Substitutions in a nanobody against a bacterial four-helix bundle protein

The target is a bacterial four-helix bundle protein: MNFEHLDVWKRSVKLSCEIYKSTANLKDYGFRDQLTRSALSVPSNIAEGVCRESFKEKSRFIDIARASLGEARTQIYIGDEIGYLPKGISQVWVLETKELAAMLTSLKNRFDSA

The starting nanobody, numbered sequentially along its chain: QVQLVESGGGVVQPGRSLRLSCAASGFTSDYIAMGWYRQAPGKQRELVASITEWFGRAYYADSVKGRFTISRDNSKNTMYLQMNSLKPEDTAVYYCAKSGYGSTGDGDAVWGQGTQVTVSS

In silico complex, binder last:
Amino acid sequence: MNFEHLDVWKRSVKLSCEIYKSTANLKDYGFRDQLTRSALSVPSNIAEGVCRESFKEKSRFIDIARASLGEARTQIYIGDEIGYLPKGISQVWVLETKELAAMLTSLKNRFDSA
Amino acid sequence: QVQLVESGGGVVQPGRSLRLSCAASGFTSDYIAMGWYRQAPGKQRELVASITEWFGRAYYADSVKGRFTISRDNSKNTMYLQMNSLKPEDTAVYYCAKSGYGSTGDGDAVWGQGTQVTVSS
């Protein structure tokens, strides 16, 4: 129940906040909305998964959170390539999405083994 | 409004260390991406290291991993690049850059004027 104590949740919230702040003035609203939506979905699905009763449902939502990280990481790569994102910040975000994905894989495995 | 001044460059022998500083003036921000770039003669400017305020985790180019460390002292509004085990290949002008709130790409960043680092025997 207490997802606020999970490091993976805390860090995914921070990532979402940074992405919102960094893209606030981006004029390509379609790209901005997709990236911010994908990033926001990560901590949202972590929290929802933790709040589910069954371990099968917990694992399902953690898997959705991992998928959202993959979507966000792809959009970050694209944003970097097309010059929408500063390279210094995009490189940090890519590393963070990879670490968060590894943390979610570990969490999902724990739920699957329960 | 934000002005960046790099310092700490110089001429050193291979294997030695330098610490670069990037002092910001007049700057207060809830959110900043900060980075160090370098440009060797005849080459394009490349990202060396970067950090965001929120993660405390840094990105490093493969060529400097394990040797360079980026850090920040918020009380002095200063960013640092500790460069250890310097190699001739590290010879370049080093620039600090900050991307402000809502910046798009590196073109919206605030850049310093650069500081020369020369590594030679």

All structures and effects described here come from computation, and none has been measured in the laboratory.

1. What happens when the starting nanobody takes F55Y, S99R, G102Y and G105D? Predicted affinity is far lower. In the parent sequence, F55 lies against target K14, L15, E18, V92 and E96, S99 touches target P86, and G102 and G105 form backbone hydrogen bonds with target K21 and Y84. Replacing both glycines may distort CDR3, but the mutant cannot be placed reliably on the target, so the cause is uncertain.

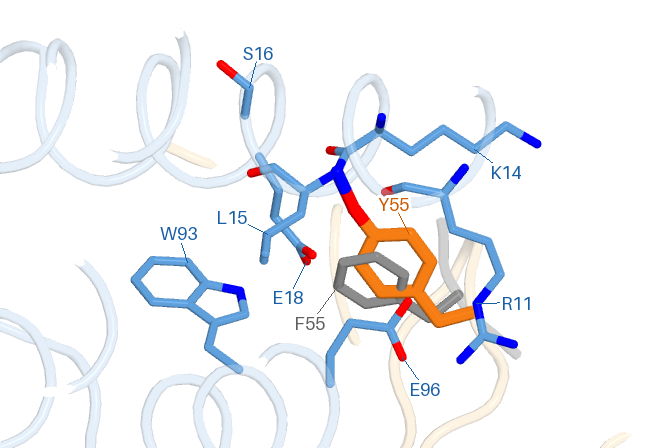
F55Y near target L15, E18 and E96, with the old side chain gray, the new one orange and target residues blue. Throughout, dashed lines are the polar contacts of just the one model drawn; the description keeps to bonds found in a majority of the models.

2. How do D30M and S50R fare? The pair is predicted to be strongly deleterious, and no dependable binding mode emerges. Binder D30 has no stable contact to lose, whereas S50 sits against target G88 and hydrogen bonds to its backbone. Such a close approach probably leaves little room for arginine.

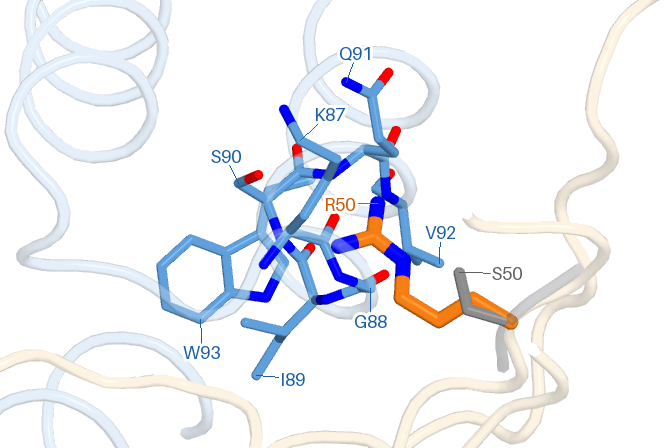
S50R, overlaid on the parent pose, near target K87, G88 and I89.

3. What is the effect of Y101E with G102T? The mutant is predicted to bind worse. Both original residues engage target K21, Y101 by packing and G102 through its backbone. Glutamate might seem a natural partner for lysine, but the mutant's placement is too uncertain to show any such pairing.

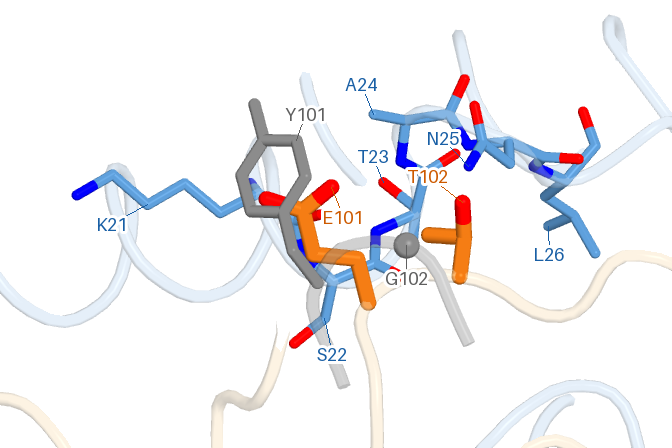
Y101E and G102T, overlaid on the parent pose, near target K21, S22 and N25.

4. Do A33Y, S50G, Y59R and S99K help or hurt? Together they lower predicted affinity sharply. In the parent sequence, these positions meet one stretch of the target: A33 at I89, S50 at G88, Y59 at Q91 and V92, and S99 at P86. Two long cations may suit this largely uncharged patch poorly, and glycine cannot supply the serine hydroxyl, although no trustworthy model shows the new contacts.

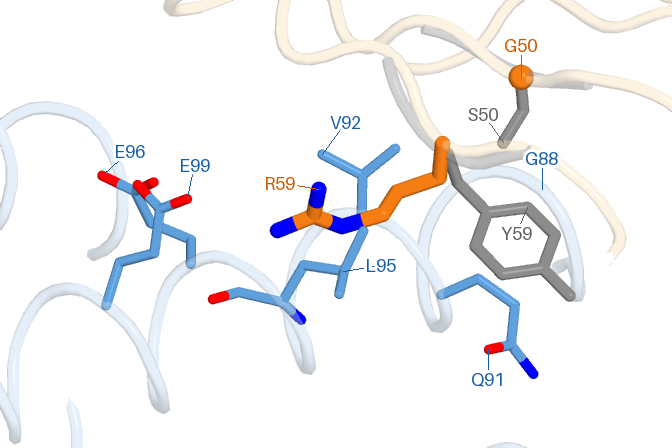
Y59R and S50G, overlaid on the parent pose, near target G88, Q91 and V92.

5. What follows from S99V and S103D? Binding is predicted to be much worse, with no clear arrangement of the complex. Binder S99 originally rests on target P86, and S103 only grazes target S22, Y84 and P86. These modest contacts do not explain so large a loss.

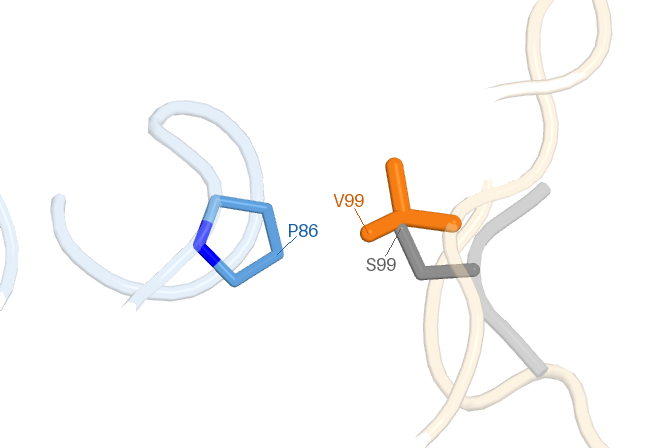
S99V beside target P86.

6. How does a mutant carrying R57H and G105Y compare? Its predicted affinity is lower, and its position on the target is unresolved. Histidine is unlikely to preserve the salt bridge from binder R57 to target E99. Tyrosine may also disturb the loop shape that lets binder G105 bond to the backbone of target Y84.

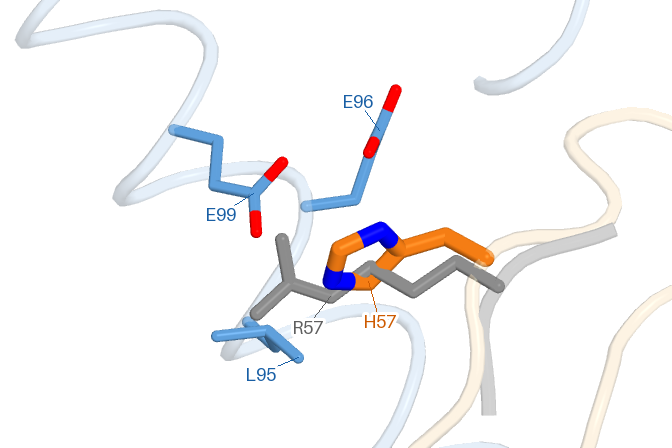
R57H near target L95, E96 and E99.

7. What do Y31R, R57L, G102K and T104K do together? They are predicted to be deleterious. Binder Y31 has no lasting contact, but leucine cannot keep the R57 salt bridge, and the lysines replace residues touching target K21 and L26. Repulsion between binder K102 and target K21 is plausible, though there is no reliable structure to confirm it.

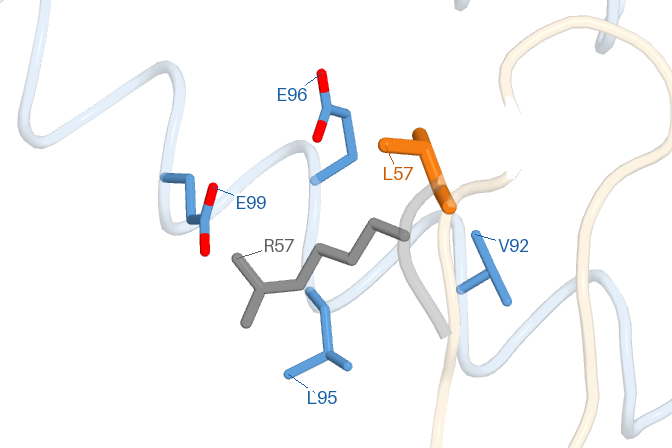
R57L, overlaid on the parent pose, near target L95, E96 and E99.

8. Where does Y59H with S99Y leave the design? It is predicted to bind worse, so the starting nanobody remains the parent sequence. Histidine offers less surface than Y59 for covering target Q91 and V92, while tyrosine puts a rigid ring where serine meets target P86. Either could matter, as the new contacts cannot be modelled with confidence.

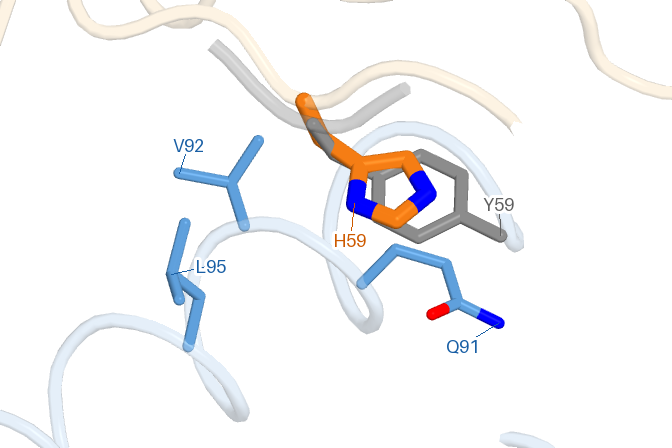
Y59H near target Q91, V92 and L95.

9. What comes of F55V and T104Y? Predicted affinity is far higher, and this mutant becomes the parent sequence. V55 gives up target K14 but keeps L15, E18, V92 and E96, and the backbones of binder V55 and E53 both gain hydrogen bonds to target E18. The smaller side chain may let CDR2 settle around that glutamate. Y104 retains target L26, adds packing against Y84 and hydrogen bonds to the K27 backbone, while binder R57 now touches target E96. Neither substitution can be credited alone.

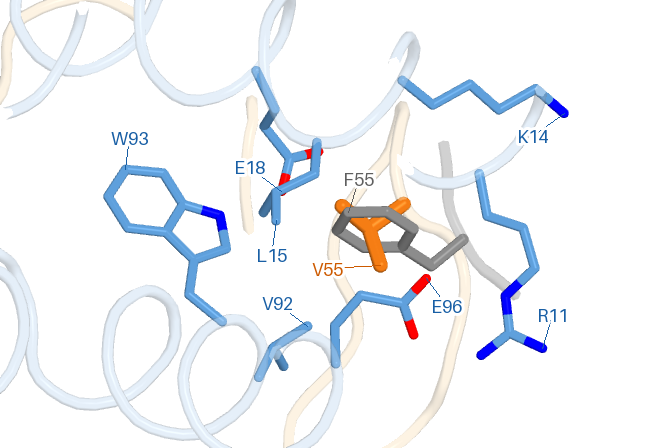
F55V among target L15, E18, V92 and E96.

10. How does the new parent sequence respond to A33L and W54L? The pair is predicted to be beneficial and is carried forward. Where alanine touches only target I89, L33 reaches P86 and G88 as well, probably filling this nonpolar patch better. L54 loses the tryptophan's contact with target K21 but keeps C17, E18 and its backbone bond to E18. The gain comes even though binder I32 and S99 lose their packing against target K21 and P86, respectively.

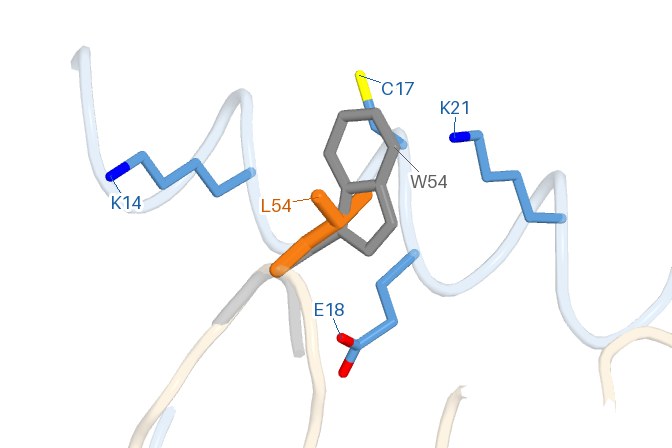
W54L near target C17, E18 and K21.

11. What is the result of I51V with D106A? The mutant is predicted to bind worse and is set aside. Binder position 51 only brushes target V92 with either side chain. D106, however, lies against target K87 and hydrogen bonds to its backbone, and alanine keeps neither contact, which makes it the likelier cause.

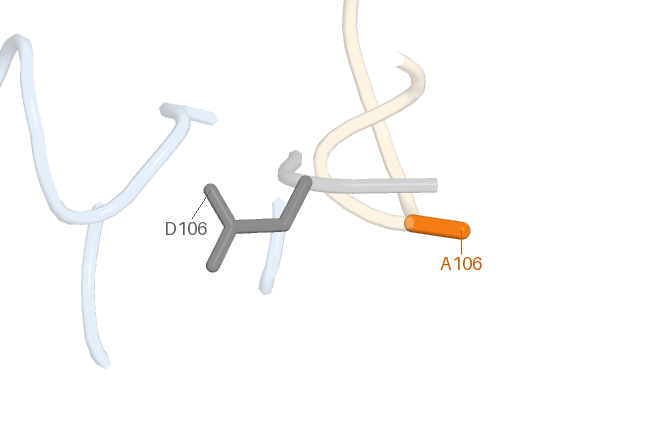
D106A, with the parent binder overlaid on the new pose and no target residue close enough to draw.

12. How do I32V, R57T, S99L and S103G affect binding? Predicted affinity is higher, and all four join the parent sequence. R57 forms salt bridges with target E96 and E99 but sits near the positive target R11. T57 hydrogen bonds to both R11 and E96, so a neutral hydroxyl may suit these mixed charges better. L99 packs against target P86, V32 keeps target E18 and I89 while losing S22, and G103 has no stable contact. Elsewhere, binder E53 gains a salt bridge to target K21, and Y101 and Y104 gain contacts with target S22. Binder Y104 leaves target L26, and D106 loses its bond to target K87, so that bond appears dispensable here.

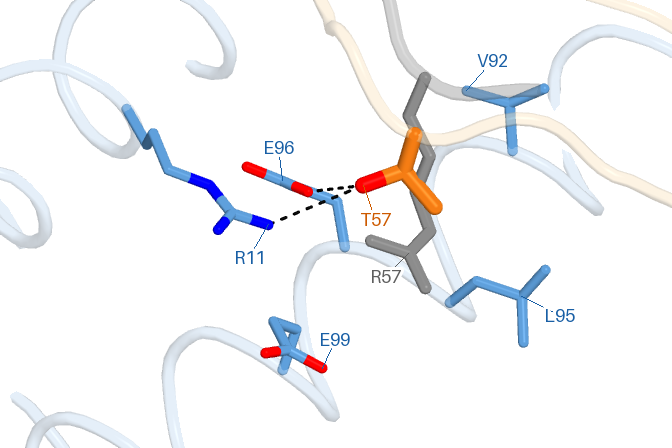
R57T near target R11, L95, E96 and E99.

13. What happens with L33Y and E53K? They are predicted to be strongly deleterious. K53 loses both the salt bridge to target K21 and the backbone bond to target E18, perhaps because the two lysines repel. Y33 keeps target I89 but no longer meets G88. The disruption spreads, with binder V32, T57 and L99 losing contacts to target E18, R11 and P86, respectively.

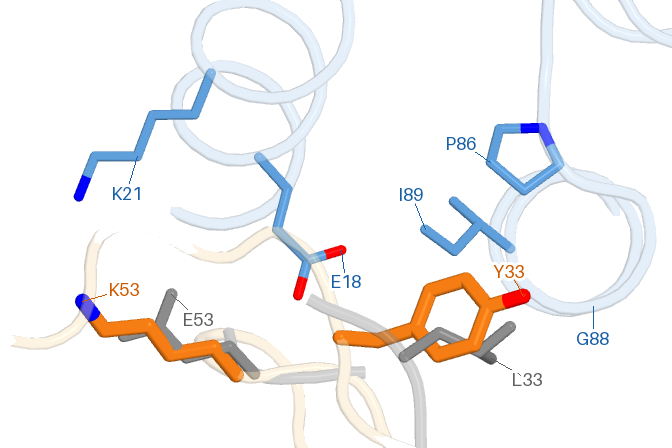
L33Y and E53K near target E18, K21, G88 and I89.

14. What difference, if any, do E53D and A58P make? They are predicted to be about neutral, and the parent sequence is kept. D53 preserves the backbone bond to target E18 but lacks the salt bridge to K21, while binder position 58 skims target L95 as either alanine or proline. This suggests that the salt bridge is not essential, and that its loss alone does not account for the previous mutant.

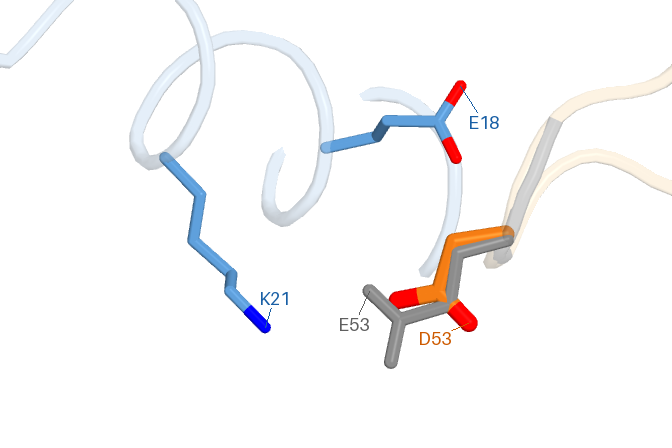
E53D beside target E18 and K21.

15. How does T52V with L54Y turn out? The mutant is predicted to bind far worse and has no convincing placement. Valine resembles threonine in shape but lacks the hydroxyl that T52 offers to target E18. Tyrosine could crowd target C17 and E18, yet earlier designs accommodate tryptophan at binder position 54, so the missing hydroxyl is the more plausible explanation.

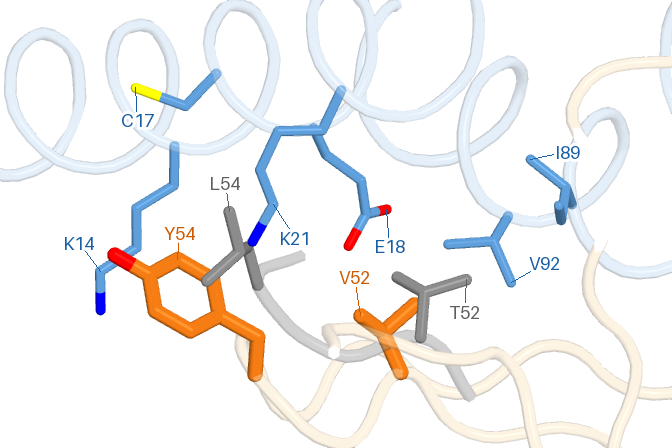
L54Y and T52V, overlaid on the parent pose, near target C17, E18 and V92.

16. What do L33F and Y101F bring? Predicted affinity is lower, and neither is retained. F33 touches target G88 and I89 just as leucine does, while F101 keeps target K21 but loses S22. The absent hydroxyl or a poorer fit of the ring at position 33 could be responsible, and this mutant cannot separate them.

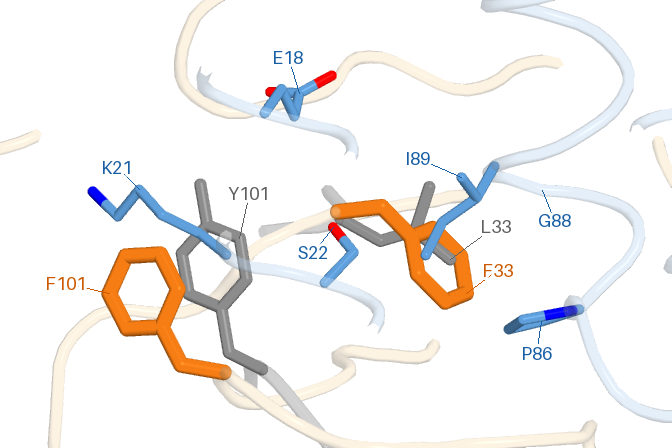
Y101F and L33F near target K21, S22, G88 and I89.

The best design is mutant 12, which carries I32V, A33L, W54L, F55V, R57T, S99L, S103G and T104Y and is predicted to bind far better than the starting nanobody: QVQLVESGGGVVQPGRSLRLSCAASGFTSDYVLMGWYRQAPGKQRELVASITELVGTAYYADSVKGRFTISRDNSKNTMYLQMNSLKPEDTAVYYCAKLGYGGYGDGDAVWGQGTQVTVSS

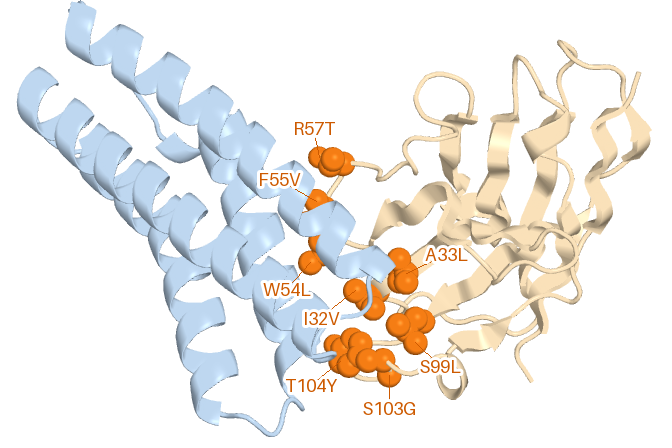
The final complex, with the target pale blue, the binder pale orange and side chains that differ from the start as orange spheres.

The predictions favor a binder whose CDR2 surrounds target E18 with hydrogen bonds, from the T52 hydroxyl and the backbone at positions 53 and 54. Beside these, aliphatic L54 and V55 cover target C17, L15 and V92. Binder position 53 accepts either acidic residue, and position 57 does best with threonine, which bridges target R11 and E96.

Along the target stretch from P86 to L95, the predictions favor aliphatic side chains at binder positions 32, 33 and 99, a small hydrogen-bonding serine at 50 and tyrosine at 59. In CDR3, they favor tyrosine at 101 against target K21 and S22, tyrosine at 104 against target S22, P86 and I89, and retention of G102, G105 and D106.

Features to avoid, judging by the mutants with lower predicted affinity, are aromatic rings at binder position 33, positive charge facing target K21, loss of the hydroxyl at 50 or 52, and side chains at 102 or 105. Because every mutant combines substitutions, each preference is an inference about positions that are never tested alone.